# An antibody Fv against a carrier domain-containing protein

The binder covers a largely helical surface, with adjoining loops, on a carrier domain-containing protein from Gammaproteobacteria. Methionine, leucine, isoleucine and valine side chains lie here alongside acidic ones.

Target sequence: MVNREIVMDYILSCLQDLVKNGVEIKPDSDLVNDLGLESIKVMDLLMMLEDRFDISIPINILLDVKTPAQLMETLLPWLENN

Starting Fv: VH: QVQLVQSGAEVKKPGSSVKVSCKASGGSINKLLISWVRQAPGQGLEWMGWIYPTRGRTNYAQKFQGRVIITADESSNTAYMELNSLKSEDTAVYYCAKNLLYQGSSGSFDLVFALDIWGQGTMVTVSS VL: DIVLTQTPLSLPVSLGDQASISCRSSQSLLDGNGINYLHWYLQKPGQSPKLLIYKASNRASGVPDRFSGSGSGTDFTLKISRVEAEDLGVYFCSQMGYHTPGTFGAGTKLELK

Modelled complex:
């Protein structure tokens, strides 16, 4: 079983590297509107997650994801099955 | 607007290697996703692989796995495709192309991967 | 790999005709949000391919509105309402994704009768 806390902490850590300094990042922050995450940075985030958890993430499970918490919830079932 | 300019035509012998360059201008190659596509004379298009230079991550078509090496050099703003162990059926025009990235109107992340900007092509001829 | 089958392979037309090109995929290209990852390119003689339509129905920048794309799942169509001389060349359908190996249809040559 993949630990929820480990996944959330890693997502927030990745976002800290990808978002401009001085922007507060919370589990409920809006990735686009609050954090200004660009489409190309989504590629970075996907690759960081794939490398950390040694998986291949289908892009379509990330549609409708707006927050780090939603990203974690979307990834958990995928990580447990792959 | 980004432009992609490729190296000139090459004539190679079977068993040798070729390395085609693709220089970006109007933008940093580290902000692009670059695919390589080839076209044998009178034939259709065949995707070879892509590179994301920012992370050095590559994805190769299975047909070319083990023979193709795609790289990028930030300092020269150039991507490269190297094809090893050349055969006569590798005679083709080789294109580099930039993938179109699109984030969707509803706030979803939609990476389209269509090829919106193409280089001019590089003819590689493999003959004895 | 996902196989794309284009029909016809050759399409002779007169200028001003309507033209229709079909692309059939061996697997559905429709995702869970109703988006079809099918793209169309035109390659004119001696030129690099040019993107015409992305995601089944969206015209790329600078593409005239006489080009339209439609279809869903496995069956897709490119239509040209009034063929002009500049439209002659080879049309390719394509699919390409993050983990999916990119593939192209064999092409449809649009040529004068």
């Amino acid at each position: 079983m993949v630990n929820r806390e480990i996944v959330m902490d890693y997502i927030l850590s990745c976002l800290q590297d990808l978002v401009k300094n001085g922007v507060e990042i919370k589990p409920d922050s809006d990735l686009v509107n609050d954090l200004g995450l660009e489409s190309i940075k989504v590629m970075d985030l996907l690759m960081m997650l794939e490398d950390r958890f040694d998986i291949s993430i289908p892009i379509n499970i990330l549609l409708d994801v707006k927050t780090p918490a939603q990203l974690m919830e979307t990834l958990l079932p995928w990580l447990e099955n792959n | 607007q980004v432009q992609l300019v490729q190296s000139g035509a090459e004539v190679k012998k079977p068993g040798s290697s070729v390395k085609v360059s693709c220089k970006a201008s109007g933008g940093s190659i580290n902000k692009l996703l670059i695919s390589w596509v080839r076209q044998a004379p009178g034939q259709g298009l065949e995707w070879m692989g892509w590179i994301y230079p920012t992370r050095g991550r590559t994805n190769y078509a299975q047909k070319f796995q083990g023979r193709v090496i795609i790289t990028a050099d930030e300092s020269s703003n150039t991507a490269y495709m190297e094809l090893n162990s050349l055969k006569s059926e590798d005679t083709a025009v080789y294109y580099c192309a930039k993938n179109l990235l699109y984030q969707g109107s509803s706030g979803s992340f939609d990476l389209v991967f269509a090829l919106d900007i193409w280089g001019q092509g590089t003819m590689v001829t493999v003959s004895s | 790999d996902i196989v794309l089958t284009q029909t016809p392979l050759s399409l002779p037309v007169s200028l001003g005709d309507q033209a229709s090109i079909s692309c059939r995929s061996s697997q559905s290209l429709l995702d869970g949000n109703g988006i079809n990852y099918l793209h169309w390119y035109l390659q004119k003689p001696g030129q690099s391919p040019k993107l015409l339509i992305y995601k089944a129905s969206n015209r790329a920048s600078g593409v005239p509105d006489r080009f339209s794309g439609s279809g869903s799942g496995t069956d897709f169509t490119l239509k040209i309402s009034r063929v002009e001389a500049e439209d002659l060349g080879v049309y390719f359908c394509s699919q390409m994704g993050y983990h999916t190996p990119g593939t192209f249809g064999a092409g449809t040559k649009l040529e004068l009768k």

Binder residues carry the prefix HC (heavy chain) or LC (light chain), and unprefixed residues belong to the target. Numbering runs sequentially along each chain and follows no antibody convention. All structures and effects on binding are computational judgments from a predictive model, and none is measured. Each trial modifies the best design so far, called the working design, and is compared with it.

## Trial 1: HC S108A and HC F109I

With HC S108A and HC F109I, interaction with the target is predicted to be essentially unaffected, and the working design stays as it is. In CDR-H3, HC F109 rests against L31, V32, L37 and V42, whereas isoleucine meets V42 and L62. Either residue at HC 108 only grazes the target, and HC F113 gains contact with I59. One set of nonpolar contacts seems to substitute for another.

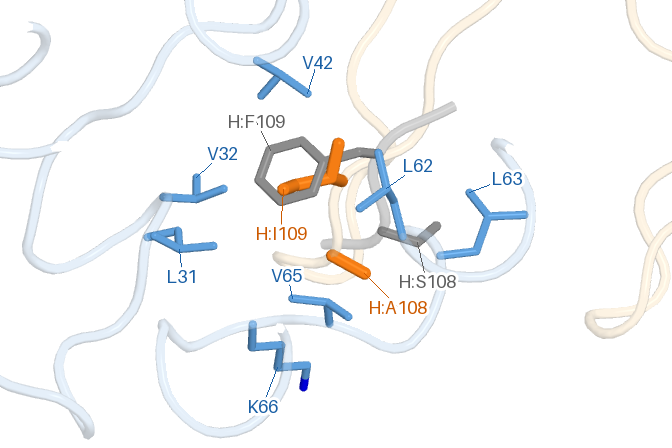
HC F109I and HC S108A are shown with old side chains in gray, new ones in orange, and target residues including L31, V42, L62 and L63 in blue. Here and below, any dashes link polar atoms that lie close in one sampled model; the text counts only contacts that most of the models share.

## Trial 2: LC N58E

After LC N58E, predicted affinity stays about level, and the change is not kept. Neither asparagine nor glutamate at this CDR-L2 position makes lasting contact with the target, which may be why the added charge matters little.

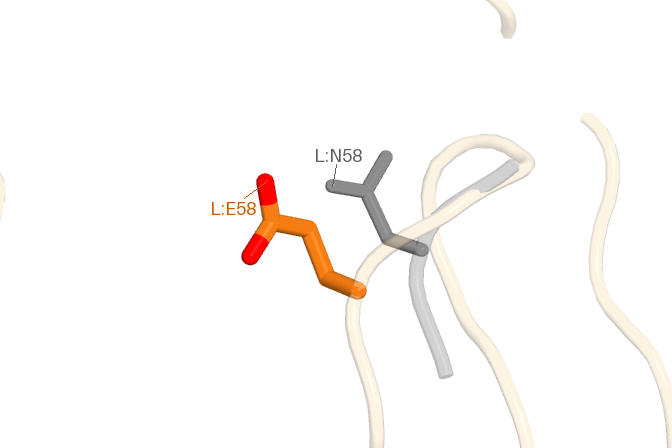
LC N58E is shown, with no target residue near enough to draw.

## Trial 3: HC Y52F, HC L111R, HC F113Y and LC Y98F

In silico, combining HC Y52F, HC L111R, HC F113Y and LC Y98F lowers affinity sharply. In the working design, HC Y52 in CDR-H2 hydrogen-bonds to D44 and the I40 backbone, and LC Y98 in CDR-L3 to E50. Phenylalanine lacks the hydroxyl for such bonds. The other changes bring a charge and a hydroxyl to CDR-H3 positions that lie against the nonpolar M43. Any of these could be costly, but the discarded variant cannot be placed reliably on the target.

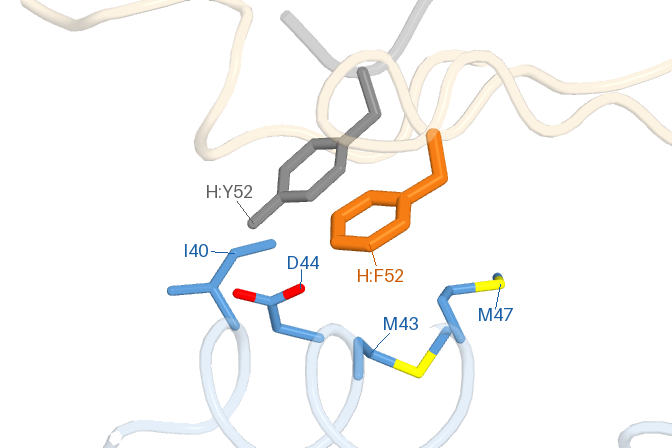
HC Y52F is shown with target I40, M43, D44 and M47.

## Trial 4: HC R57P and HC L101N

Under HC R57P and HC L101N, interaction is expected to be strongly disfavoured, and both are dropped. HC R57 in CDR-H2 lies along M47 and forms salt bridges with E50 and D51, while HC L101 in CDR-H3 contacts I40. No dependable model of the new complex emerges. Proline removes the charge and restricts the backbone, and asparagine is a polar partner for isoleucine, so either may contribute.

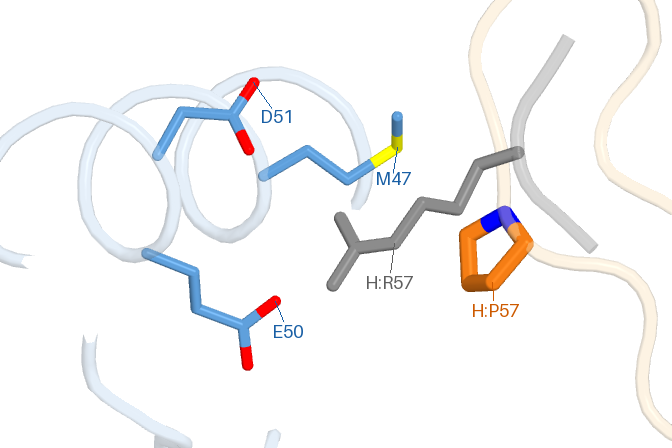
HC R57P is shown with target M47, E50 and D51.

## Trial 5: HC D110L

With HC D110L, computed affinity holds roughly steady, and the aspartate stays. Both side chains merely brush L63 from CDR-H3. HC S108 gains a hydrogen bond to the L63 backbone while LC Y98 loses contact with L46, adjustments that may offset each other.

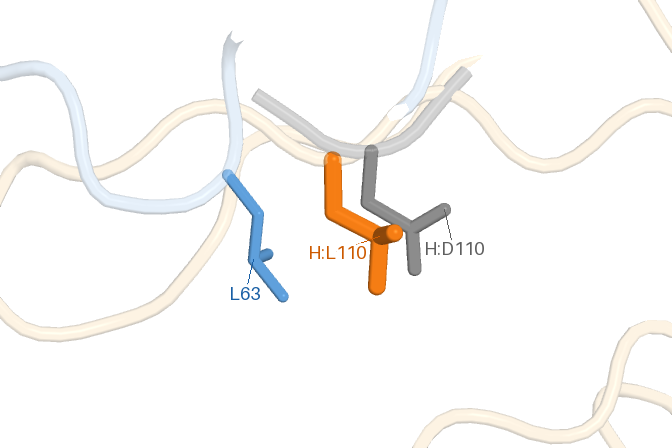
HC D110L is shown beside target L63.

## Trial 6: HC Y52F, HC F109M, HC L111W and LC H99V

For HC Y52F, HC F109M, HC L111W and LC H99V, modelled affinity falls far below that of the working design, which is retained. LC H99 in CDR-L3 touches S56 and hydrogen-bonds to E50 and the I57 backbone, bonds a valine side chain cannot form. The variant also loses the HC Y52 hydroxyl and the HC F109 ring, and puts a bulky indole where leucine meets M43 and I59. Its binding geometry is uncertain, leaving lost bonds and crowding as possible causes.

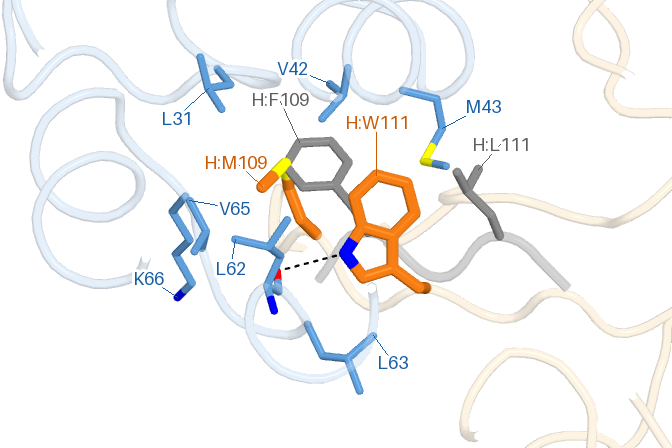
HC F109M and HC L111W are shown with target residues including L31, V42, M43 and L62.

## Trial 7: HC R57Q, HC F109G, HC L111Y and LC D31S

Under HC R57Q, HC F109G, HC L111Y and LC D31S, interaction is predicted to be heavily disfavoured, and none is kept. Glutamine cannot reproduce the salt bridges to E50 and D51, and glycine offers no side chain to the patch around V42. Tyrosine enlarges a neighbour of M43, while serine shortens the CDR-L1 residue lying against N60. The new contacts cannot be established, nor the loss assigned to one change.

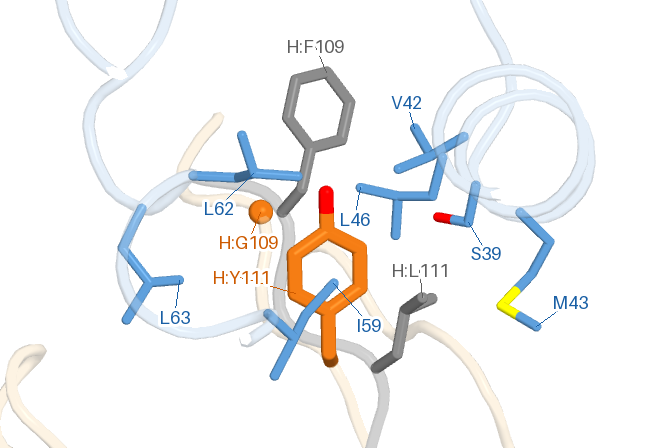
HC F109G and HC L111Y are laid onto the working design's pose, with target residues including V42, M43, I59 and L62.

## Trial 8: HC R57I and LC H99N

Following HC R57I and LC H99N, affinity is expected to decrease greatly, so the working design stands. Both original residues engage E50. Isoleucine cannot pair with a carboxylate, and asparagine may be too short to make histidine's bonds to E50 and I57. A disrupted polar network is plausible, although there is no trustworthy structure to check.

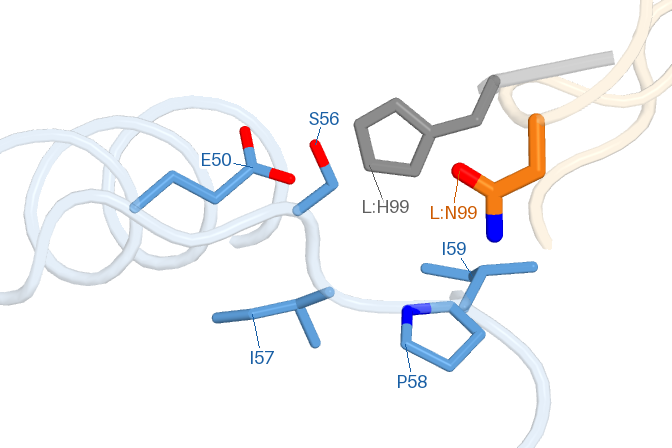
LC H99N is laid onto the working design's pose, with target E50, S56, I57, P58 and I59.

## Trial 9: HC Y52I, HC R55W, HC F109V and HC F113E

In silico, the variant with HC Y52I, HC R55W, HC F109V and HC F113E declines steeply in affinity and is set aside. Isoleucine gives up the hydrogen bonds of HC Y52, and tryptophan replaces a flexible CDR-H2 arginine lying across D44, M47 and M48. Valine offers less surface near V42, and glutamate puts a charge where a ring meets M43. Each is a possible liability, but the modelled complex is too uncertain to distinguish them.

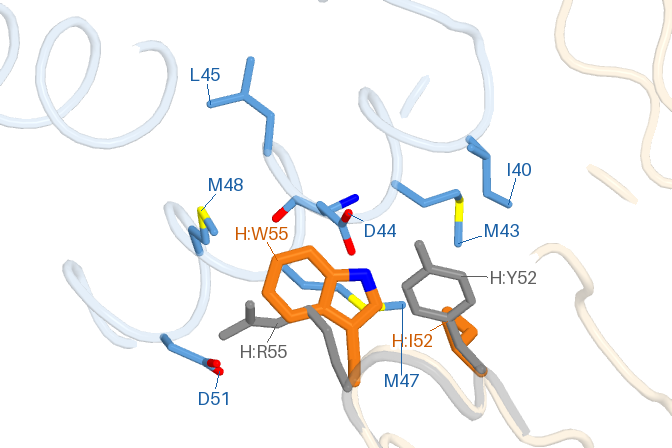
HC R55W and HC Y52I are laid onto the working design's pose, with target residues including I40, D44, M47 and M48.

## Trial 10: HC N99I and LC G32P

With HC N99I and LC G32P, interaction is predicted to be favoured, and both enter the working design. HC 99 in CDR-H3 has no persistent target contact before or after, and LC 32 in CDR-L1 only skims N60. Elsewhere, HC Y102 gains contact with S39, and HC Y52 loses its bond to the I40 backbone. Direct contacts do not explain the gain, which might reflect altered loop shape or stiffness.

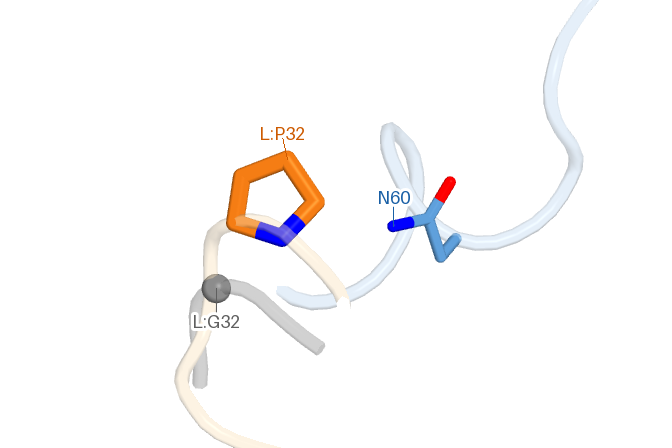
LC G32P is shown beside target N60.

## Trial 11: HC Y52L and LC N33P

After HC Y52L and LC N33P, predicted affinity increases, and the pair is carried forward. Leucine keeps tyrosine's contacts with I40, M43, D44 and M47 but loses the hydrogen bond to D44. In CDR-L1, LC N33 rests on L63, whereas LC P33 makes a main-chain hydrogen bond with the I59 backbone.

The binder also shifts on the target. HC T54 now bonds to D44, HC W50 reaches M43 and HC F109 reaches L46, while HC R57 loses its bridge to E50 and HC L111 leaves I59. This trial alone cannot apportion the benefit.

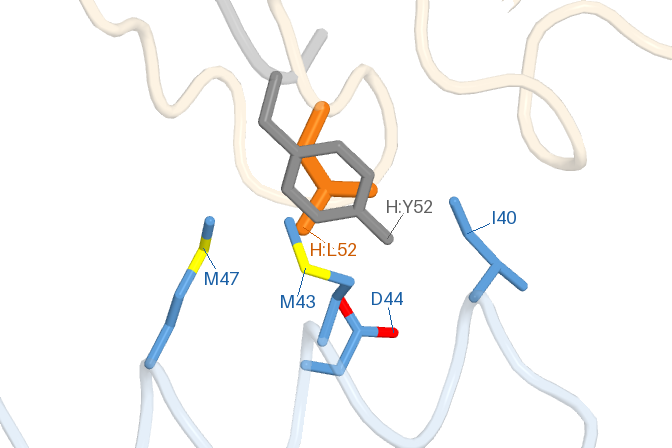
HC Y52L is shown with target I40, M43, D44 and M47.

## Trial 12: HC L33K, HC R57G, HC S108T and HC F113I

With HC L33K, HC R57G, HC S108T and HC F113I, modelled affinity drops far below that of the working design, and all are discarded. HC L33 in CDR-H1 and HC F113 both contact M43, which may accommodate a charge or a smaller branched residue poorly. Glycine removes the side chain that meets M47 and D51, while HC S108 is only marginally in contact to begin with. The variant has no reliable placement, so these explanations remain tentative.

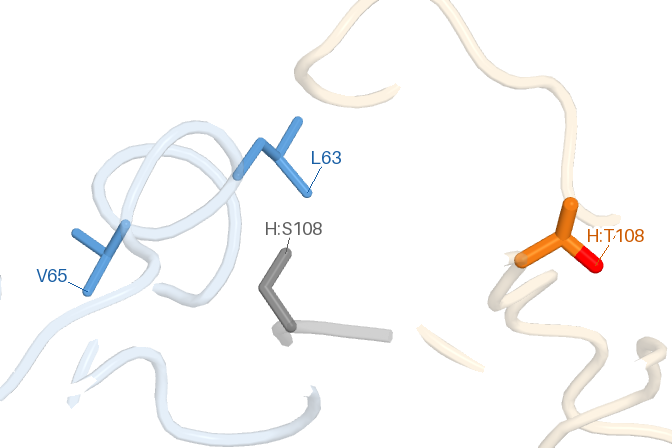
HC S108T is laid onto the working design's pose, with target L63 and V65.

## Trial 13: HC R57G, HC S105T, HC F113L and LC I35V

Under HC R57G, HC S105T, HC F113L and LC I35V, interaction is expected to be strongly disfavoured, and the working design is unchanged. HC G57 loses the D51 salt bridge and scarcely reaches M47. Packing likewise fades to a light touch between HC 113 and M43, and between LC 35 in CDR-L1 and L63. HC 105 makes no stable contact in either form. The smaller side chains appear to leave the interface underfilled, though their separate costs are unknown.

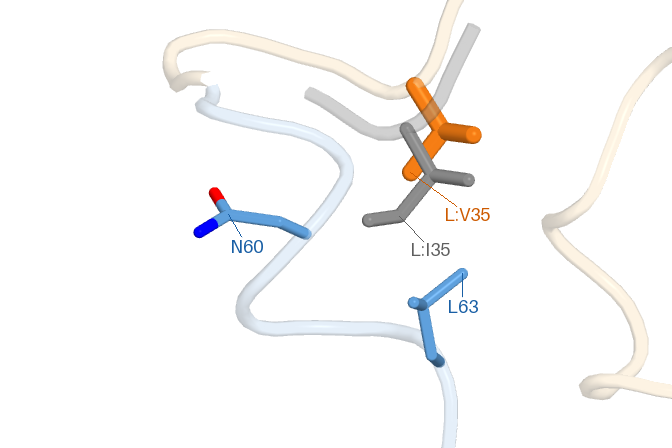
LC I35V is shown with target N60 and L63.

## Trial 14: LC G34M

Following LC G34M, affinity is predicted to stay about the same, and glycine is retained. It lightly touches I59 and N60 from CDR-L1, whereas methionine finds no steady partner. The backbone bond between LC P33 and I59 also disappears, suggesting that this bond is not decisive by itself.

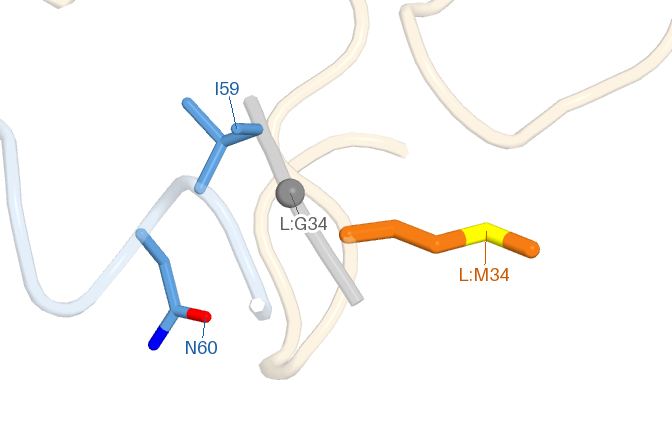
LC G34M is shown with target I59 and N60.

## Trial 15: HC L52Y

In silico, HC L52Y improves affinity over the working design and is adopted. Tyrosine covers the same residues as leucine and restores the hydrogen bond to D44, as HC T54 loses its own. HC R57 regains E50 and HC L111 settles against S39 and M43, although HC W50 leaves M43. Tyrosine probably suits this site because it combines a nonpolar ring with a hydrogen-bond donor. The design now differs from that of trial 10 only by LC N33P, which identifies the proline as the useful change in trial 11.

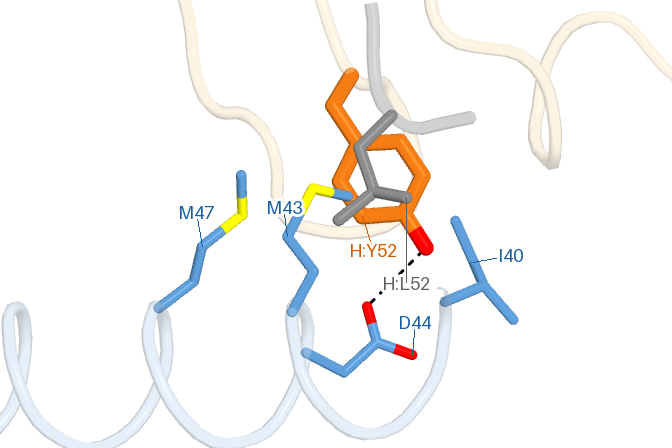
HC L52Y is shown with target I40, M43, D44 and M47.

## Trial 16: HC I29V, HC L100I, HC L101I and HC S108A

With HC I29V, HC L100I, HC L101I and HC S108A, interaction is predicted to be favoured, and all join the working design. HC I101 contacts S39, I40 and M43 just as leucine does. HC 29 in CDR-H1 and HC 100 in CDR-H3 still lack stable target contacts, and HC 108 remains peripheral. LC H99 gains contact with I59. A subtle repacking is possible, but the contacts single out no responsible change.

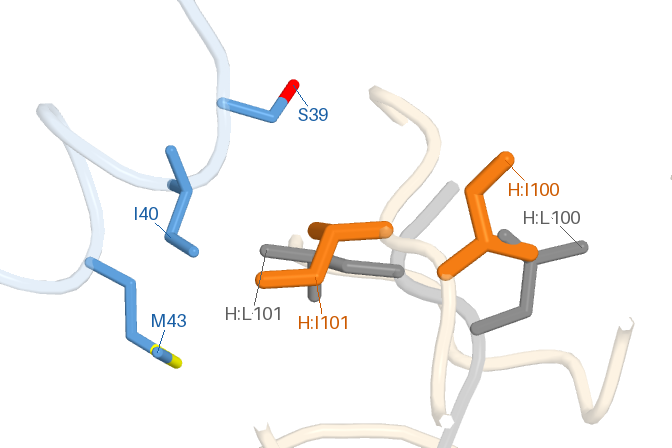
HC L101I and HC L100I are shown with target S39, I40 and M43.

## Trial 17: HC Y52K and HC F113Y

After HC Y52K and HC F113Y, computed affinity decreases sharply, and neither is kept. Lysine could in principle pair with D44, but lacks the ring that covers I40, M43 and M47. Tyrosine at HC 113 adds a hydroxyl to another partner of M43. Greater polarity around this methionine may be the problem, although the new arrangement cannot be modelled with confidence.

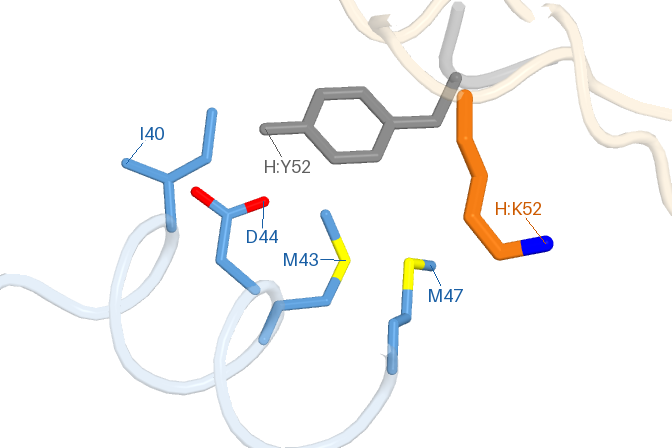
HC Y52K is laid onto the working design's pose, with target I40, M43, D44 and M47.

## The final design: HC I29V, HC N99I, HC L100I, HC L101I, HC S108A, LC G32P and LC N33P

The best design overall comes from trial 16. It is predicted to bind far better than the starting Fv, and its interface is modelled with confidence.

Final Fv: VH: QVQLVQSGAEVKKPGSSVKVSCKASGGSVNKLLISWVRQAPGQGLEWMGWIYPTRGRTNYAQKFQGRVIITADESSNTAYMELNSLKSEDTAVYYCAKIIIYQGSSGAFDLVFALDIWGQGTMVTVSS VL: DIVLTQTPLSLPVSLGDQASISCRSSQSLLDPPGINYLHWYLQKPGQSPKLLIYKASNRASGVPDRFSGSGSGTDFTLKISRVEAEDLGVYFCSQMGYHTPGTFGAGTKLELK

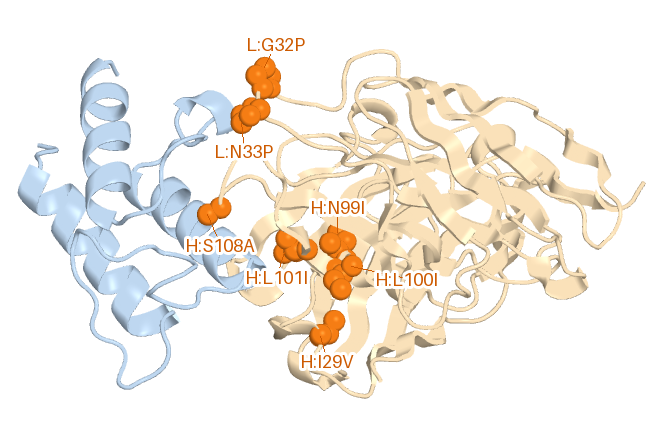
The final complex is shown with the target in pale blue, the binder in pale orange, and side chains that differ from the start as orange spheres.

## What the target wants from a binder

The predictions favour nonpolar cover over M43 and M47. HC L33, HC I101, HC L111 and HC F113 gather around M43, HC W50 lies on M47, and HC Y52 and LC Y98 span both. HC F109 occupies a neighbouring hydrophobic patch that includes L31, V42, L46 and L62, and isoleucine is tolerated in its place in the starting context.

The acidic residues call for cations and hydrogen-bond donors. HC Y52 and HC R55 engage D44, HC R57 bridges to E50 and D51, and LC Y98 bonds to E50, while LC H99 holds the I57 backbone. The clearest individual preferences are tyrosine over leucine at HC 52 and proline over asparagine at LC 33. The other retained changes are supported only as groups.

The predictions argue against replacing HC R57, HC F113 or LC H99, and against adding charge or bulk at HC L111. Every such variant fares far worse, although each also carries other changes. They favour preserving the hydrophobic centre and its polar partners while adjusting the surrounding residues of CDR-L1 and CDR-H3.